Changing an antibody Fv against an Rrf2 family regulator

A glutamate on one of the target's helices sat against two small heavy-chain alanines, just past an acidic loop. The target was an Rrf2 family transcriptional regulator from Anaerolineae, possibly a single domain of it. The structures were all modelled, and every effect on binding came from a calculation on the interface rather than an experiment.

Target sequence: MNEAVHNYIRTKKIDSFQKLRLLLFLHRHPHMRVSSQELAHRLHLGDTLLIETILADLRQSGLVTQMGNNYQLPDEPELKLYLQQLASAFEHPVTRQELLKQVKPTRVPAPL

Starting Fv: VH: EVQLVESGGGLVQPGGSLRLSCAASGLTLNDNATRWVRQAPGKGLEWVSLIALFNLTFYADSVKGRFIISRHNSKNILYLQMNSLRAEDTAVYFCARRDGQGNKRVWGQGTAVTVSA VL: DIQLTQSPSFLSASVGDRVTITCRASQGIYGSLAWYQQKPGRAPKLLIYAADYLQSGVPSRFSGSGSGTVFTLTISSLQPEDFATYYCQQTYSIPLTFGQGTKLEIK

The predicted pose of the binder on its target:
């Protein structure tokens, strides 16, 4: 995996698969303004609290902006360059595996 | 709150050099892009340069190859090294950045540069 | 590079008037447009970001609209303190170009 992508994940604290999914969704829809409820629906997540927690973390890292009840990627064209590299790493099978290992949750899943 | 203070402006002859500083204070630990914008006397605003995360730099064509934007992390200071100055570089120079949780923009007061024989 | 053309370049209006300033981009920029107010000898002040979001602390008589290539800044009831030059700036791509400015005089 490209060193720039590794550094970006670490620096921006992209430390869960759901954060990565949400960022890649917004990157594919770069001018979309969406509520937490609409994001929960689009990402097939039934837990609005989880989405709101993720959005708060991403806002703190400077990866989303809040505009009233809606969220959007920041209006920073240089950010697009970093997100393109992240999306490219996700599309390639080898770098995707490396990316998913880096963003995996640190918590052990609960037993069945 | 973020405050930005520019310094280093002055009078310089054509072909000379000058280094501007932009000192940041307050809660600005976010590594958002920082910009230089200039305004010639009686004229409009002109974007000059930008430095982003991992020292990615961009310049307006009018200054490319002559101006160098850089950052000193330990001093929370942004620099603009201006070389081979021309009369058309005469302007007030502002630094600006996005701050914190959104699209809030913080501007310094500006520092004046005059390039004249 | 994306060019921004403001109209009018100069505007004279009375207190209480509704004022509209237009910014036209040379290509589509979606909603990536900001409006600034600048008074003589001062740094620019952000009024509107993302085409239509009012910056915190800016009076509600200011509003923005538009998307794509045509954007407007509206002052619904002009006040004496609104004497200034107004600039649009596109934030869609580098270089981060400005419009040429609109000087608003209050009569």
């Amino acid at each position: 995996m490209n060193e720039a992508v590794h550094n970006y994940i670490r620096t921006k604290k992209i430390d869960s698969f759901q954060k990565l999914r949400l960022l890649l969704f917004l990157h594919r829809h770069p001018h979309m303004r969406v509520s937490s409820q609409e994001l929960a629906h689009r990402l097939h997540l039934g837990d609005t609290l989880l989405i709101e927690t993720i959005l708060a973390d991403l806002r703190q890292s400077g990866l989303v902006t809040q505009m009233g009840n809606n969220y959007q990627l920041p209006d920073e064209p240089e950010l697009k360059l970093y997100l393109q590299q992240l999306a490219s790493a996700f599309e390639h099978p080898v770098t995707r595996q490396e990316l998913l290992k880096q963003v995996k949750p640190t918590r052990v899943p609960a037993p069945l | 709150e973020v405050q930005l203070v520019e310094s280093g402006g002055g009078l310089v002859q054509p072909g000379g050099s000058l280094r501007l500083s932009c000192a940041a204070s307050g809660l600005t630990l976010n590594d958002n892009a920082t910009r230089w914008v200039r305004q010639a006397p009686g004229k409009g605003l002109e974007w000059v340069s930008l430095i982003a995360l991992f020292n990615l730099t961009f310049y307006a064509d009018s200054v490319k190859g002559r101006f160098i934007i850089s950052r000193h992390n330990s001093k929370n200071i942004l620099y603009l090294q201006m070389n081979s100055l021309r009369a058309e570089d005469t302007a007030v120079y502002f630094c600006a950045r996005r701050d914190g949780q959104g699209n809030k923009r913080v501007w310094g007061q500006g520092t004046a540069v005059t390039v004249s024989a | 590079d994306i060019q921004l053309t403001q109209s009018p370049s100069f505007l004279s209006a009375s207190v209480g008037d509704r004022v509209t300033i237009t910014c036209r981009a040379s290509q589509g920029i979606y909603g990536s447009l900001a409006w600034y107010q600048q008074k003589p000898g001062r740094a620019p002040k952000l009024l509107i970001y993302a085409a239509d979001y009012l910056q915190s602390g800016v009076p509600s008589r200011f509003s923005g609209s538009g998307s794509g290539t045509v954007f407007t800044l509206t002052i619904s009831s002009l006040q004496p303190e609104d004497f200034a030059t107004y600039y649009c700036q596109q934030t869609y791509s580098i270089p981060l170009t400005f419009g040429q400015g609109t000087k608003l005089e209050i009569k």

Numbering is sequential along each chain, with no antibody scheme. Binder residues are labelled heavy or light, and all others belong to the target. Each design was compared with the parent sequence, the best one up to that point.

1. Heavy R98V came with light Y53I. Heavy Arg98, in CDR-H3, had lain against Pro74 and formed a salt bridge with Glu76. Light Tyr53, in CDR-L2, had touched Arg33 and Met67 and hydrogen-bonded to the Met67 backbone. This binder was predicted to engage the target far less tightly than the parent sequence and was dropped. It could not be placed reliably. Both replacements were shorter and nonpolar, so lost reach or hydrogen bonding at either site could have been responsible.

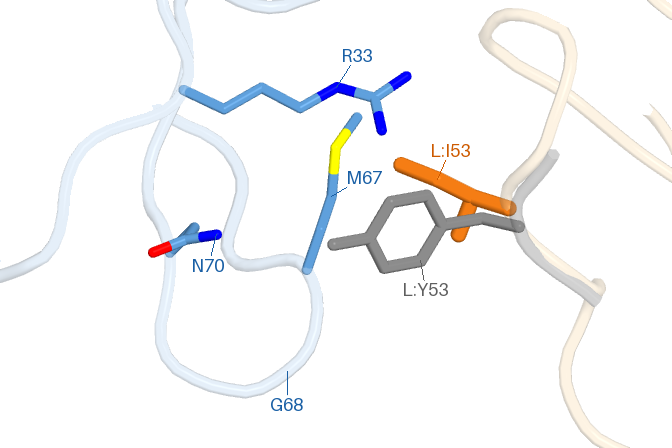
Light Y53I overlaid on the parent pose near Arg33 and Met67, with the old side chain gray, the new one orange and target residues blue. These views use one predicted model apiece and draw its polar contacts as dashes; a bond that most other predictions lack is treated as absent in the text.

2. Heavy R98Y and N103R replaced the arginine paired with Glu76 and a CDR-H3 asparagine resting on Thr65. The modelled interface became much weaker, and the parent stayed. No dependable pose emerged. A positive charge elsewhere in the loop apparently could not substitute for heavy Arg98, though the new arginine may have done its own harm.

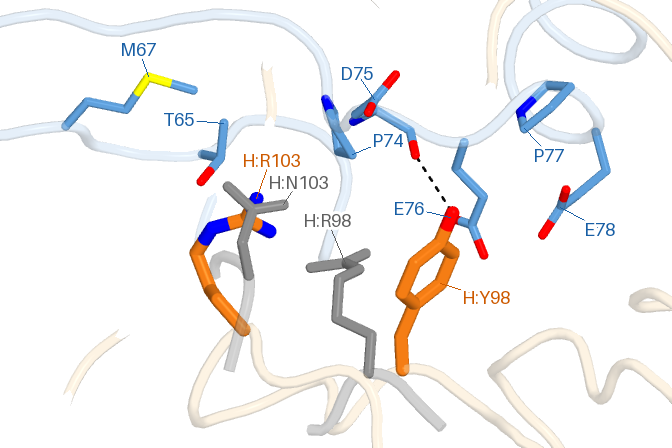
Heavy R98Y and N103R near Thr65, Pro74 and Glu76.

3. Heavy F54P changed a CDR-H2 phenylalanine lying against Asn7 and Tyr8 on the first helix. The variant was the weaker predicted binder and was discarded. Proline still touched both residues. Heavy Leu53 lost its packing on Tyr82, while heavy Leu56 reached that ring and the heavy Asp31 backbone bonded to Lys12. Proline's smaller surface and constrained backbone probably suited this helix less well.

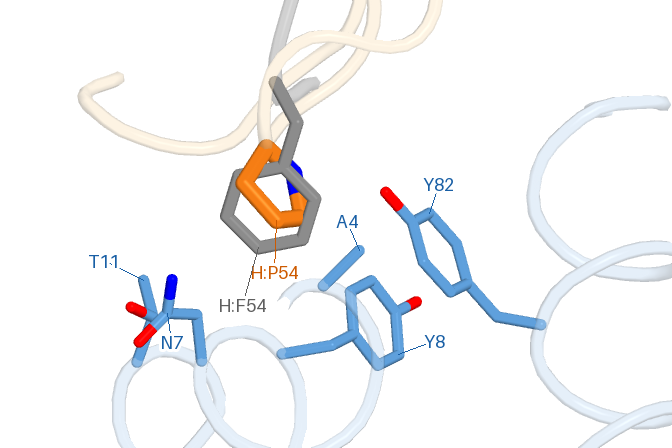
Heavy F54P beside Asn7, Tyr8 and Tyr82.

4. Heavy F54Y and R98G altered the ring on Asn7 and Tyr8 and the arginine on Pro74 and Glu76. The binder was expected to hold the target far less tightly, so neither was kept. Its placement was uncertain. Removing the whole arginine side chain seemed the more drastic change, but the added hydroxyl could not be cleared of blame.

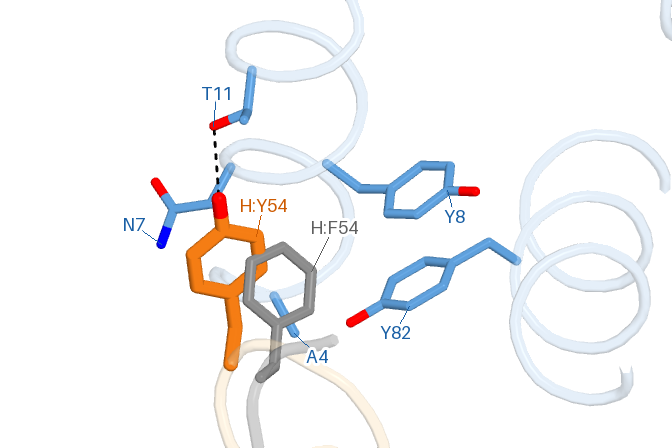
Heavy F54Y with Asn7, Tyr8 and Thr11.

5. Heavy G102N changed a CDR-H3 glycine with no lasting target contact, and light Y30E replaced a CDR-L1 tyrosine resting on His31. The computed interface became stronger, making this the parent sequence. Light Glu30 touched His31 and hydrogen-bonded to it, while heavy Asn102 stayed uninvolved. Light Tyr49 gained Thr65, light Tyr53 bonded to the Gly68 backbone, and light Tyr92 left His31. The gain may have come from this wider resettling, and neither change could be credited alone.

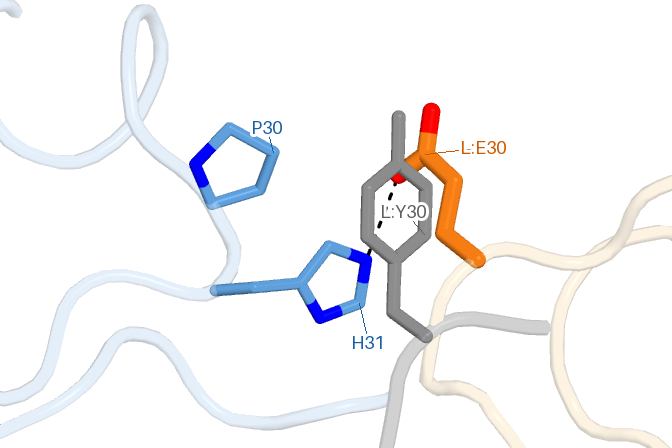
Light Y30E next to Pro30 and His31.

6. Light G31E put a side chain on a CDR-L1 glycine that had only grazed His31 and Asp75. This variant was by far the weaker predicted binder and was rejected. The model found no convincing pose. Crowding, repulsion from Asp75 or the loss of glycine's backbone freedom were all plausible causes.

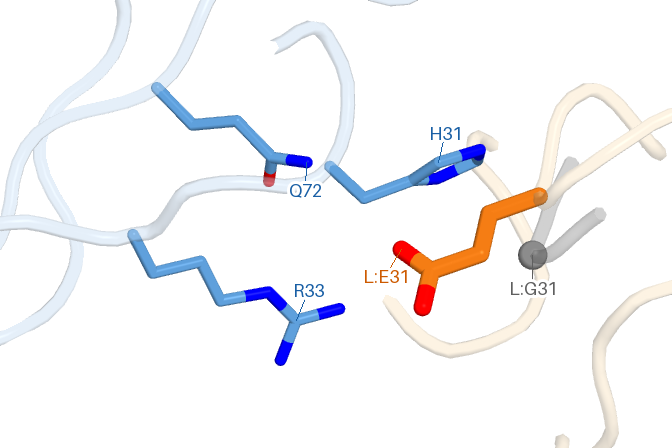
Light G31E near His31, Arg33 and Gln72.

7. Heavy A52W enlarged a CDR-H2 alanine that touched Glu78 and Tyr82. The binder was predicted to engage about as tightly as the parent, which was retained. Tryptophan kept those contacts and added Tyr8 and Leu79. However, heavy Leu53 lost its packing and backbone hydrogen bond with Tyr82, and heavy Gln101 left Gln60. The indole seemed to win surface at its neighbour's expense.

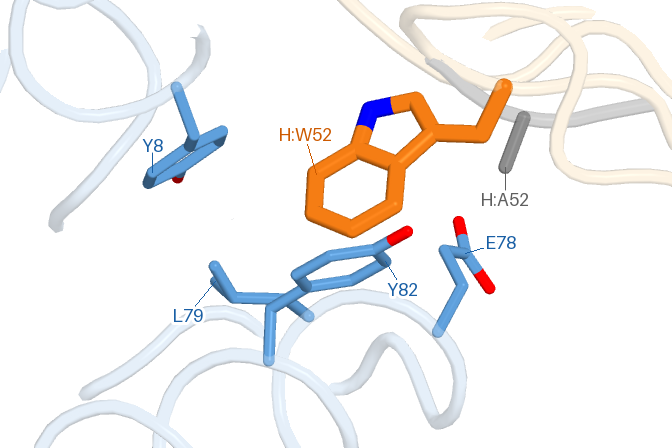
Heavy A52W among Tyr8, Glu78, Leu79 and Tyr82.

8. Light L96T changed a CDR-L3 leucine sitting on Pro77. The modelled interface grew stronger, and this design became the parent. Threonine still touched Pro77, while Glu78 gained a salt bridge from heavy Arg35 and packing from light Ile94. Heavy Gln101 lost Gln60. The shorter side chain probably let the start of this helix settle closer to the binder.

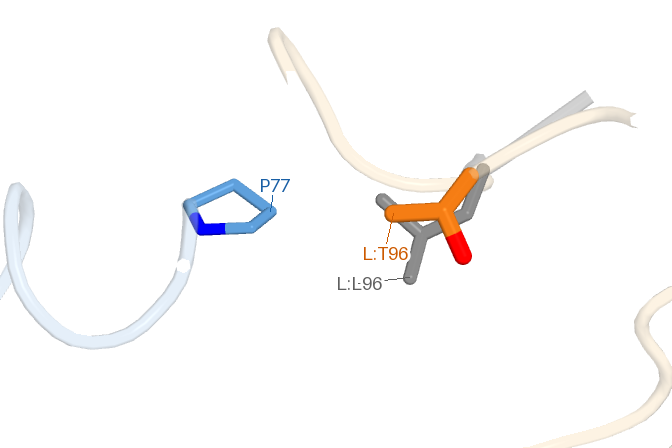
Light L96T against Pro77.

9. Heavy G100S and light G31Y replaced two glycines, the first brushing Arg59 and the second His31 and Asp75. The variant was a much weaker predicted binder and was set aside. The serine only skimmed Arg59, Gln60 and Gly62. Light Tyr31 and Tyr53 both leaned on Arg33, while light Tyr53 lost its Gly68 bond and light Tyr49 left Thr65. Together with design 6, this suggested that light position 31 had little room for a large side chain.

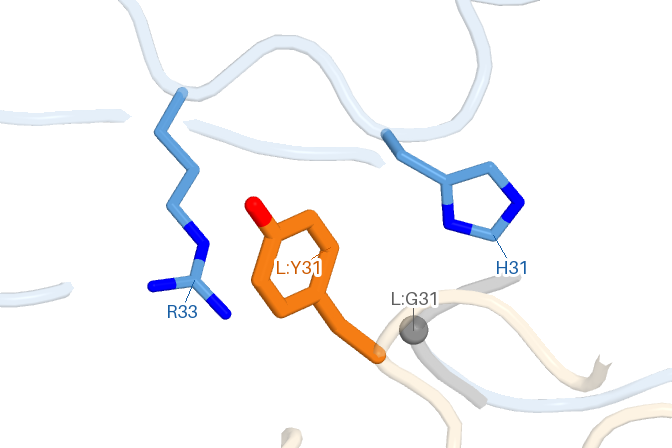
Light G31Y beside His31 and Arg33.

10. Light Y92V changed a CDR-L3 residue whose backbone hydrogen-bonded to Lys80. The binder was expected to engage about as tightly as before, so the tyrosine stayed. Valine made only glancing contact with Pro77 and Lys80, and heavy Gln101 regained Gln60. The ring and that bond apparently contributed little, or their loss was offset.

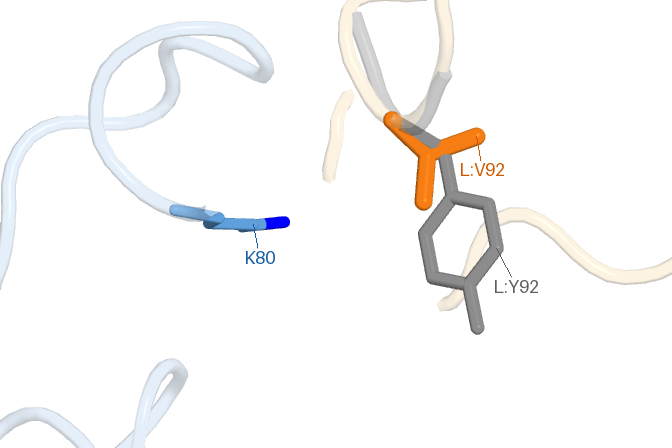
Light Y92V near Lys80.

11. Heavy R105L removed a CDR-H3 arginine paired with Glu76, and light Y49F trimmed a framework tyrosine lying on Thr65 and Met67. The computed interface became neither stronger nor weaker, and the parent stood. Leucine made no persistent contact, and phenylalanine held only Thr65. Heavy Asn103 gained a hydrogen bond to Thr65, while heavy Arg98 lost Pro74 and its bond to the Gly62 backbone. Other arginines around Glu76 may have made this salt bridge dispensable.

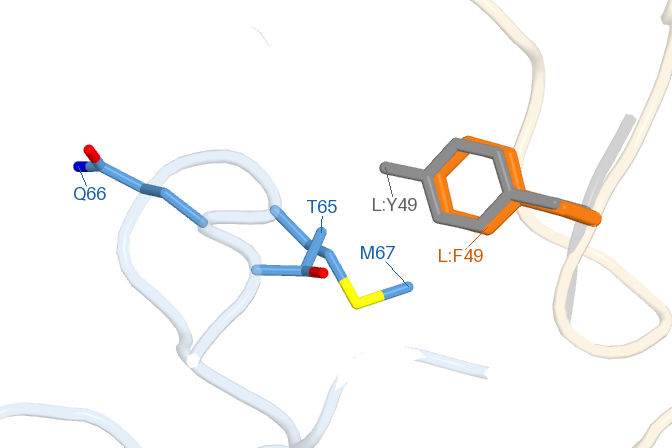
Light Y49F by Thr65, Gln66 and Met67.

12. Light E30N and Y49S replaced the glutamate bonded to His31 and the tyrosine covering Thr65 and Met67. This was the weaker predicted binder and went no further. Asparagine touched His31 without the hydrogen bond, and serine had no stable contact. Uncovering the target's strand was a likely cost, although the paired changes left that unproven.

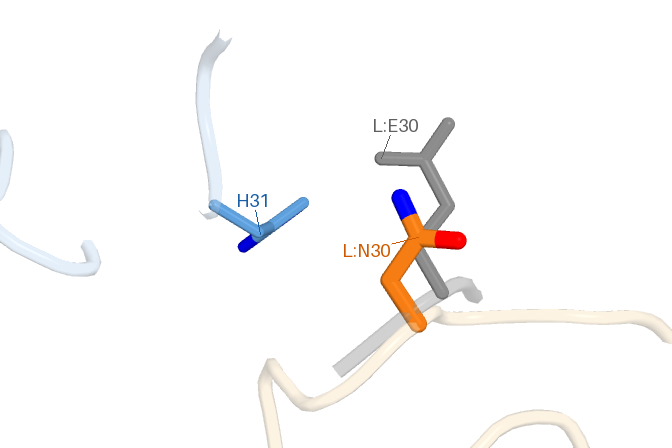
Light E30N beside His31.

13. Light E30A cut back the same glutamate, which both touched and hydrogen-bonded to His31. The binder was predicted to engage about as tightly as the parent, and glutamate was retained. Alanine kept only the packing. The hydrogen bond therefore seemed to be worth little, which pointed toward light Y49S as the trouble in design 12.

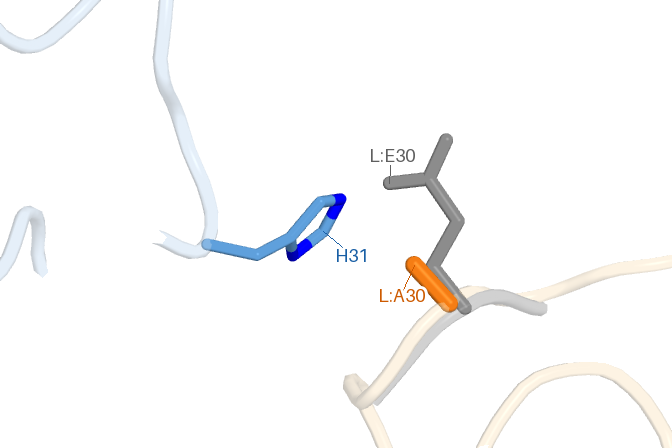
Light E30A beside His31.

14. Heavy T28N and N30S both fell in CDR-H1. The threonine had no regular target contact, while the asparagine touched Ser61 and bonded to the Gln60 backbone. Modelled interface strength was essentially unchanged, and neither was adopted. Neither new residue engaged the target steadily. The heavy Asp31 backbone bonded to Lys12, heavy Phe54 gained Tyr82 and heavy Leu53 lost Thr11, so gains and losses may have balanced.

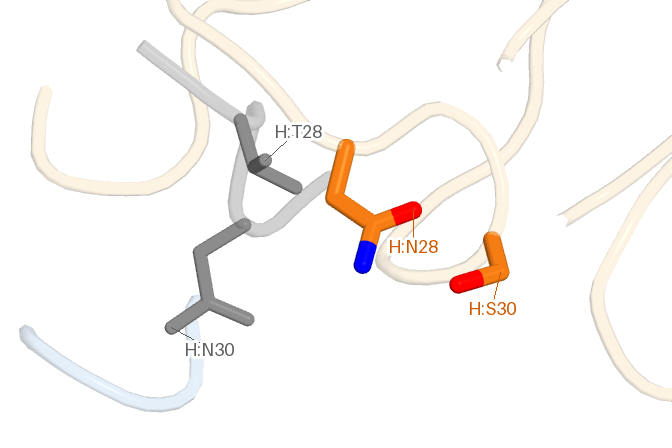
Heavy T28N and N30S, with the earlier binder overlaid on the new pose and no target residue near enough to draw.

15. Heavy L53R changed a CDR-H2 leucine nestled against Tyr8, Thr11 and Tyr82, its backbone bonded to Tyr82. The variant was the weaker predicted binder and was dropped. Arginine bonded to the Gly62 backbone but lay against the like-charged Lys12. Heavy Phe54 gained Thr11, yet heavy Ala52 lost Tyr82, heavy Phe58 lost Leu81 and light Tyr49 lost Thr65. Repulsion and disrupted hydrophobic packing probably outweighed the new bond.

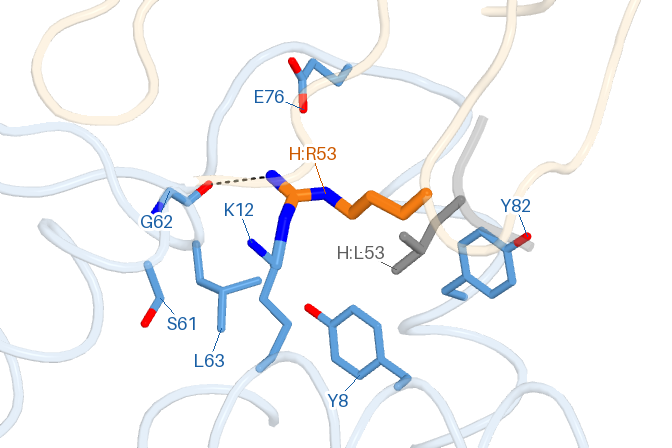
Heavy L53R among Tyr8, Lys12, Gly62 and Tyr82.

16. Heavy A52N and F54Y altered the alanine on Glu78 and Tyr82 and the ring on Asn7 and Tyr8. The binder was expected to engage far less tightly, leaving the parent in place. No trustworthy pose was obtained. Since position 52 had accepted tryptophan, added polarity on this patch seemed a likelier problem than size, from either change.

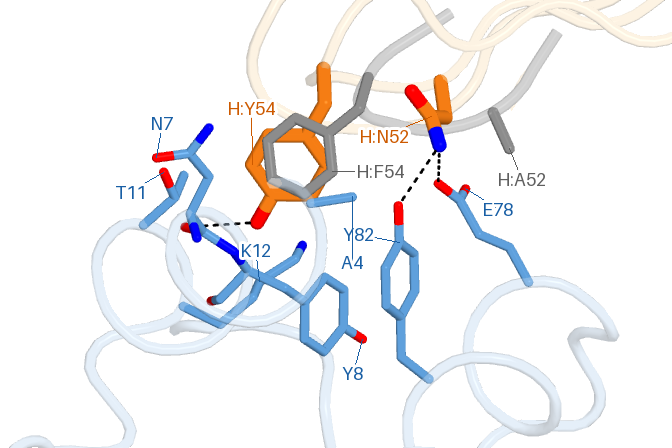
Heavy A52N and F54Y near Asn7, Tyr8, Glu78 and Tyr82.

17. Heavy N32D replaced a CDR-H1 asparagine hydrogen-bonded to Lys12, and heavy G100I replaced the glycine brushing Arg59. The computed interface became stronger, and this design took over as parent. Isoleucine and heavy Arg98 both packed on Gly62. The heavy Asp31 backbone bonded to Lys12, and heavy Asn103 traded Thr65 for a bond to the Gln66 backbone. Meanwhile, heavy Asp32 sat near the like-charged Glu78, and heavy Arg98 lost Pro74 and its Glu76 salt bridge. A closer CDR-H3 fit may have outweighed these costs, though neither change was tested alone.

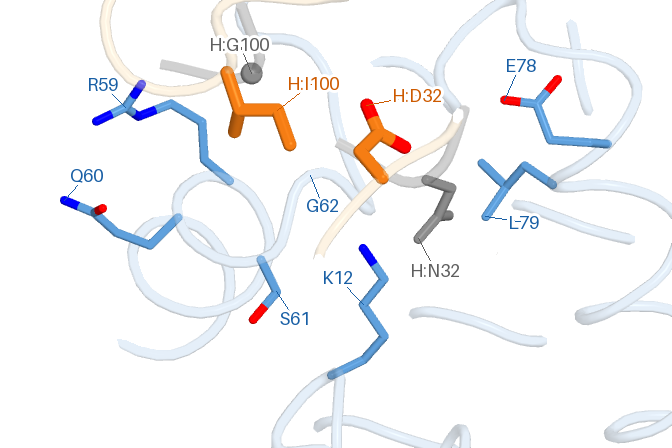
Heavy N32D and G100I around Lys12, Arg59, Gly62 and Glu78.

18. Heavy N103H changed the asparagine now bonded to the Gln66 backbone. The variant was neither a stronger nor a weaker predicted binder, and the parent was kept. Histidine rested on Arg59 instead, apparently an even exchange.

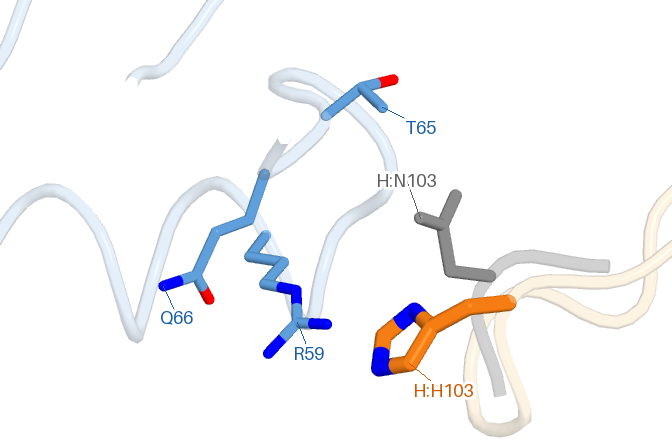
Heavy N103H near Arg59, Thr65 and Gln66.

Design 17 was the best overall, carrying heavy N32D, G100I and G102N with light Y30E and L96T. It was predicted to bind far better than the starting Fv, with a confidently modelled interface.

Final Fv: VH: EVQLVESGGGLVQPGGSLRLSCAASGLTLNDDATRWVRQAPGKGLEWVSLIALFNLTFYADSVKGRFIISRHNSKNILYLQMNSLRAEDTAVYFCARRDIQNNKRVWGQGTAVTVSA VL: DIQLTQSPSFLSASVGDRVTITCRASQGIEGSLAWYQQKPGRAPKLLIYAADYLQSGVPSRFSGSGSGTVFTLTISSLQPEDFATYYCQQTYSIPTTFGQGTKLEIK

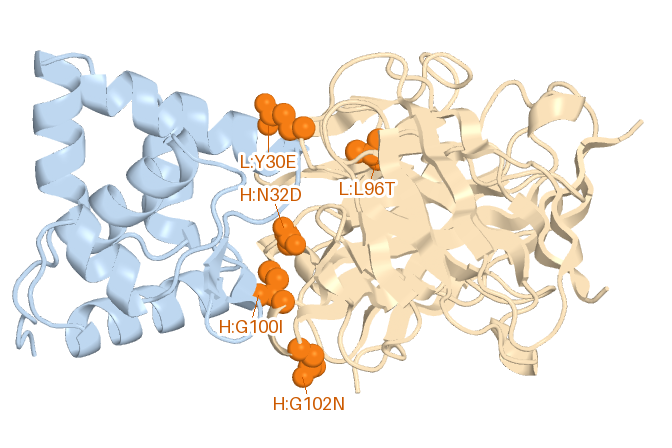
The final complex, with the target pale blue, the binder pale orange and side chains that differ from the start as orange spheres.

The predictions favored nonpolar cover over Tyr8, Leu81 and Tyr82, supplied by heavy Ala52, Leu53, Phe54 and Phe58. At the acidic stretch, they favored heavy Arg35 pairing with Glu76 and Glu78, helped by the compact light Thr96 at Pro77. Every design lacking heavy Arg98 fared far worse, though each carried a second change and the best design did without that residue's salt bridge. Heavy Ile100 fitted against Gly62, and an aromatic ring at light 49 appeared to suit Thr65. Light Ser32 and Thr91 supplied hydrogen bonds to Asp75, and light Asp52 paired with Arg33, but these were never varied.

The models argued against large side chains at light 31, arginine at heavy 53, proline at heavy 54 and, less certainly, added polarity at heavy 52 or 54. Light 30 and 92 and heavy 28, 30, 103 and 105 looked more forgiving, so a modelled hydrogen bond or salt bridge alone was a poor guide to which residues to preserve.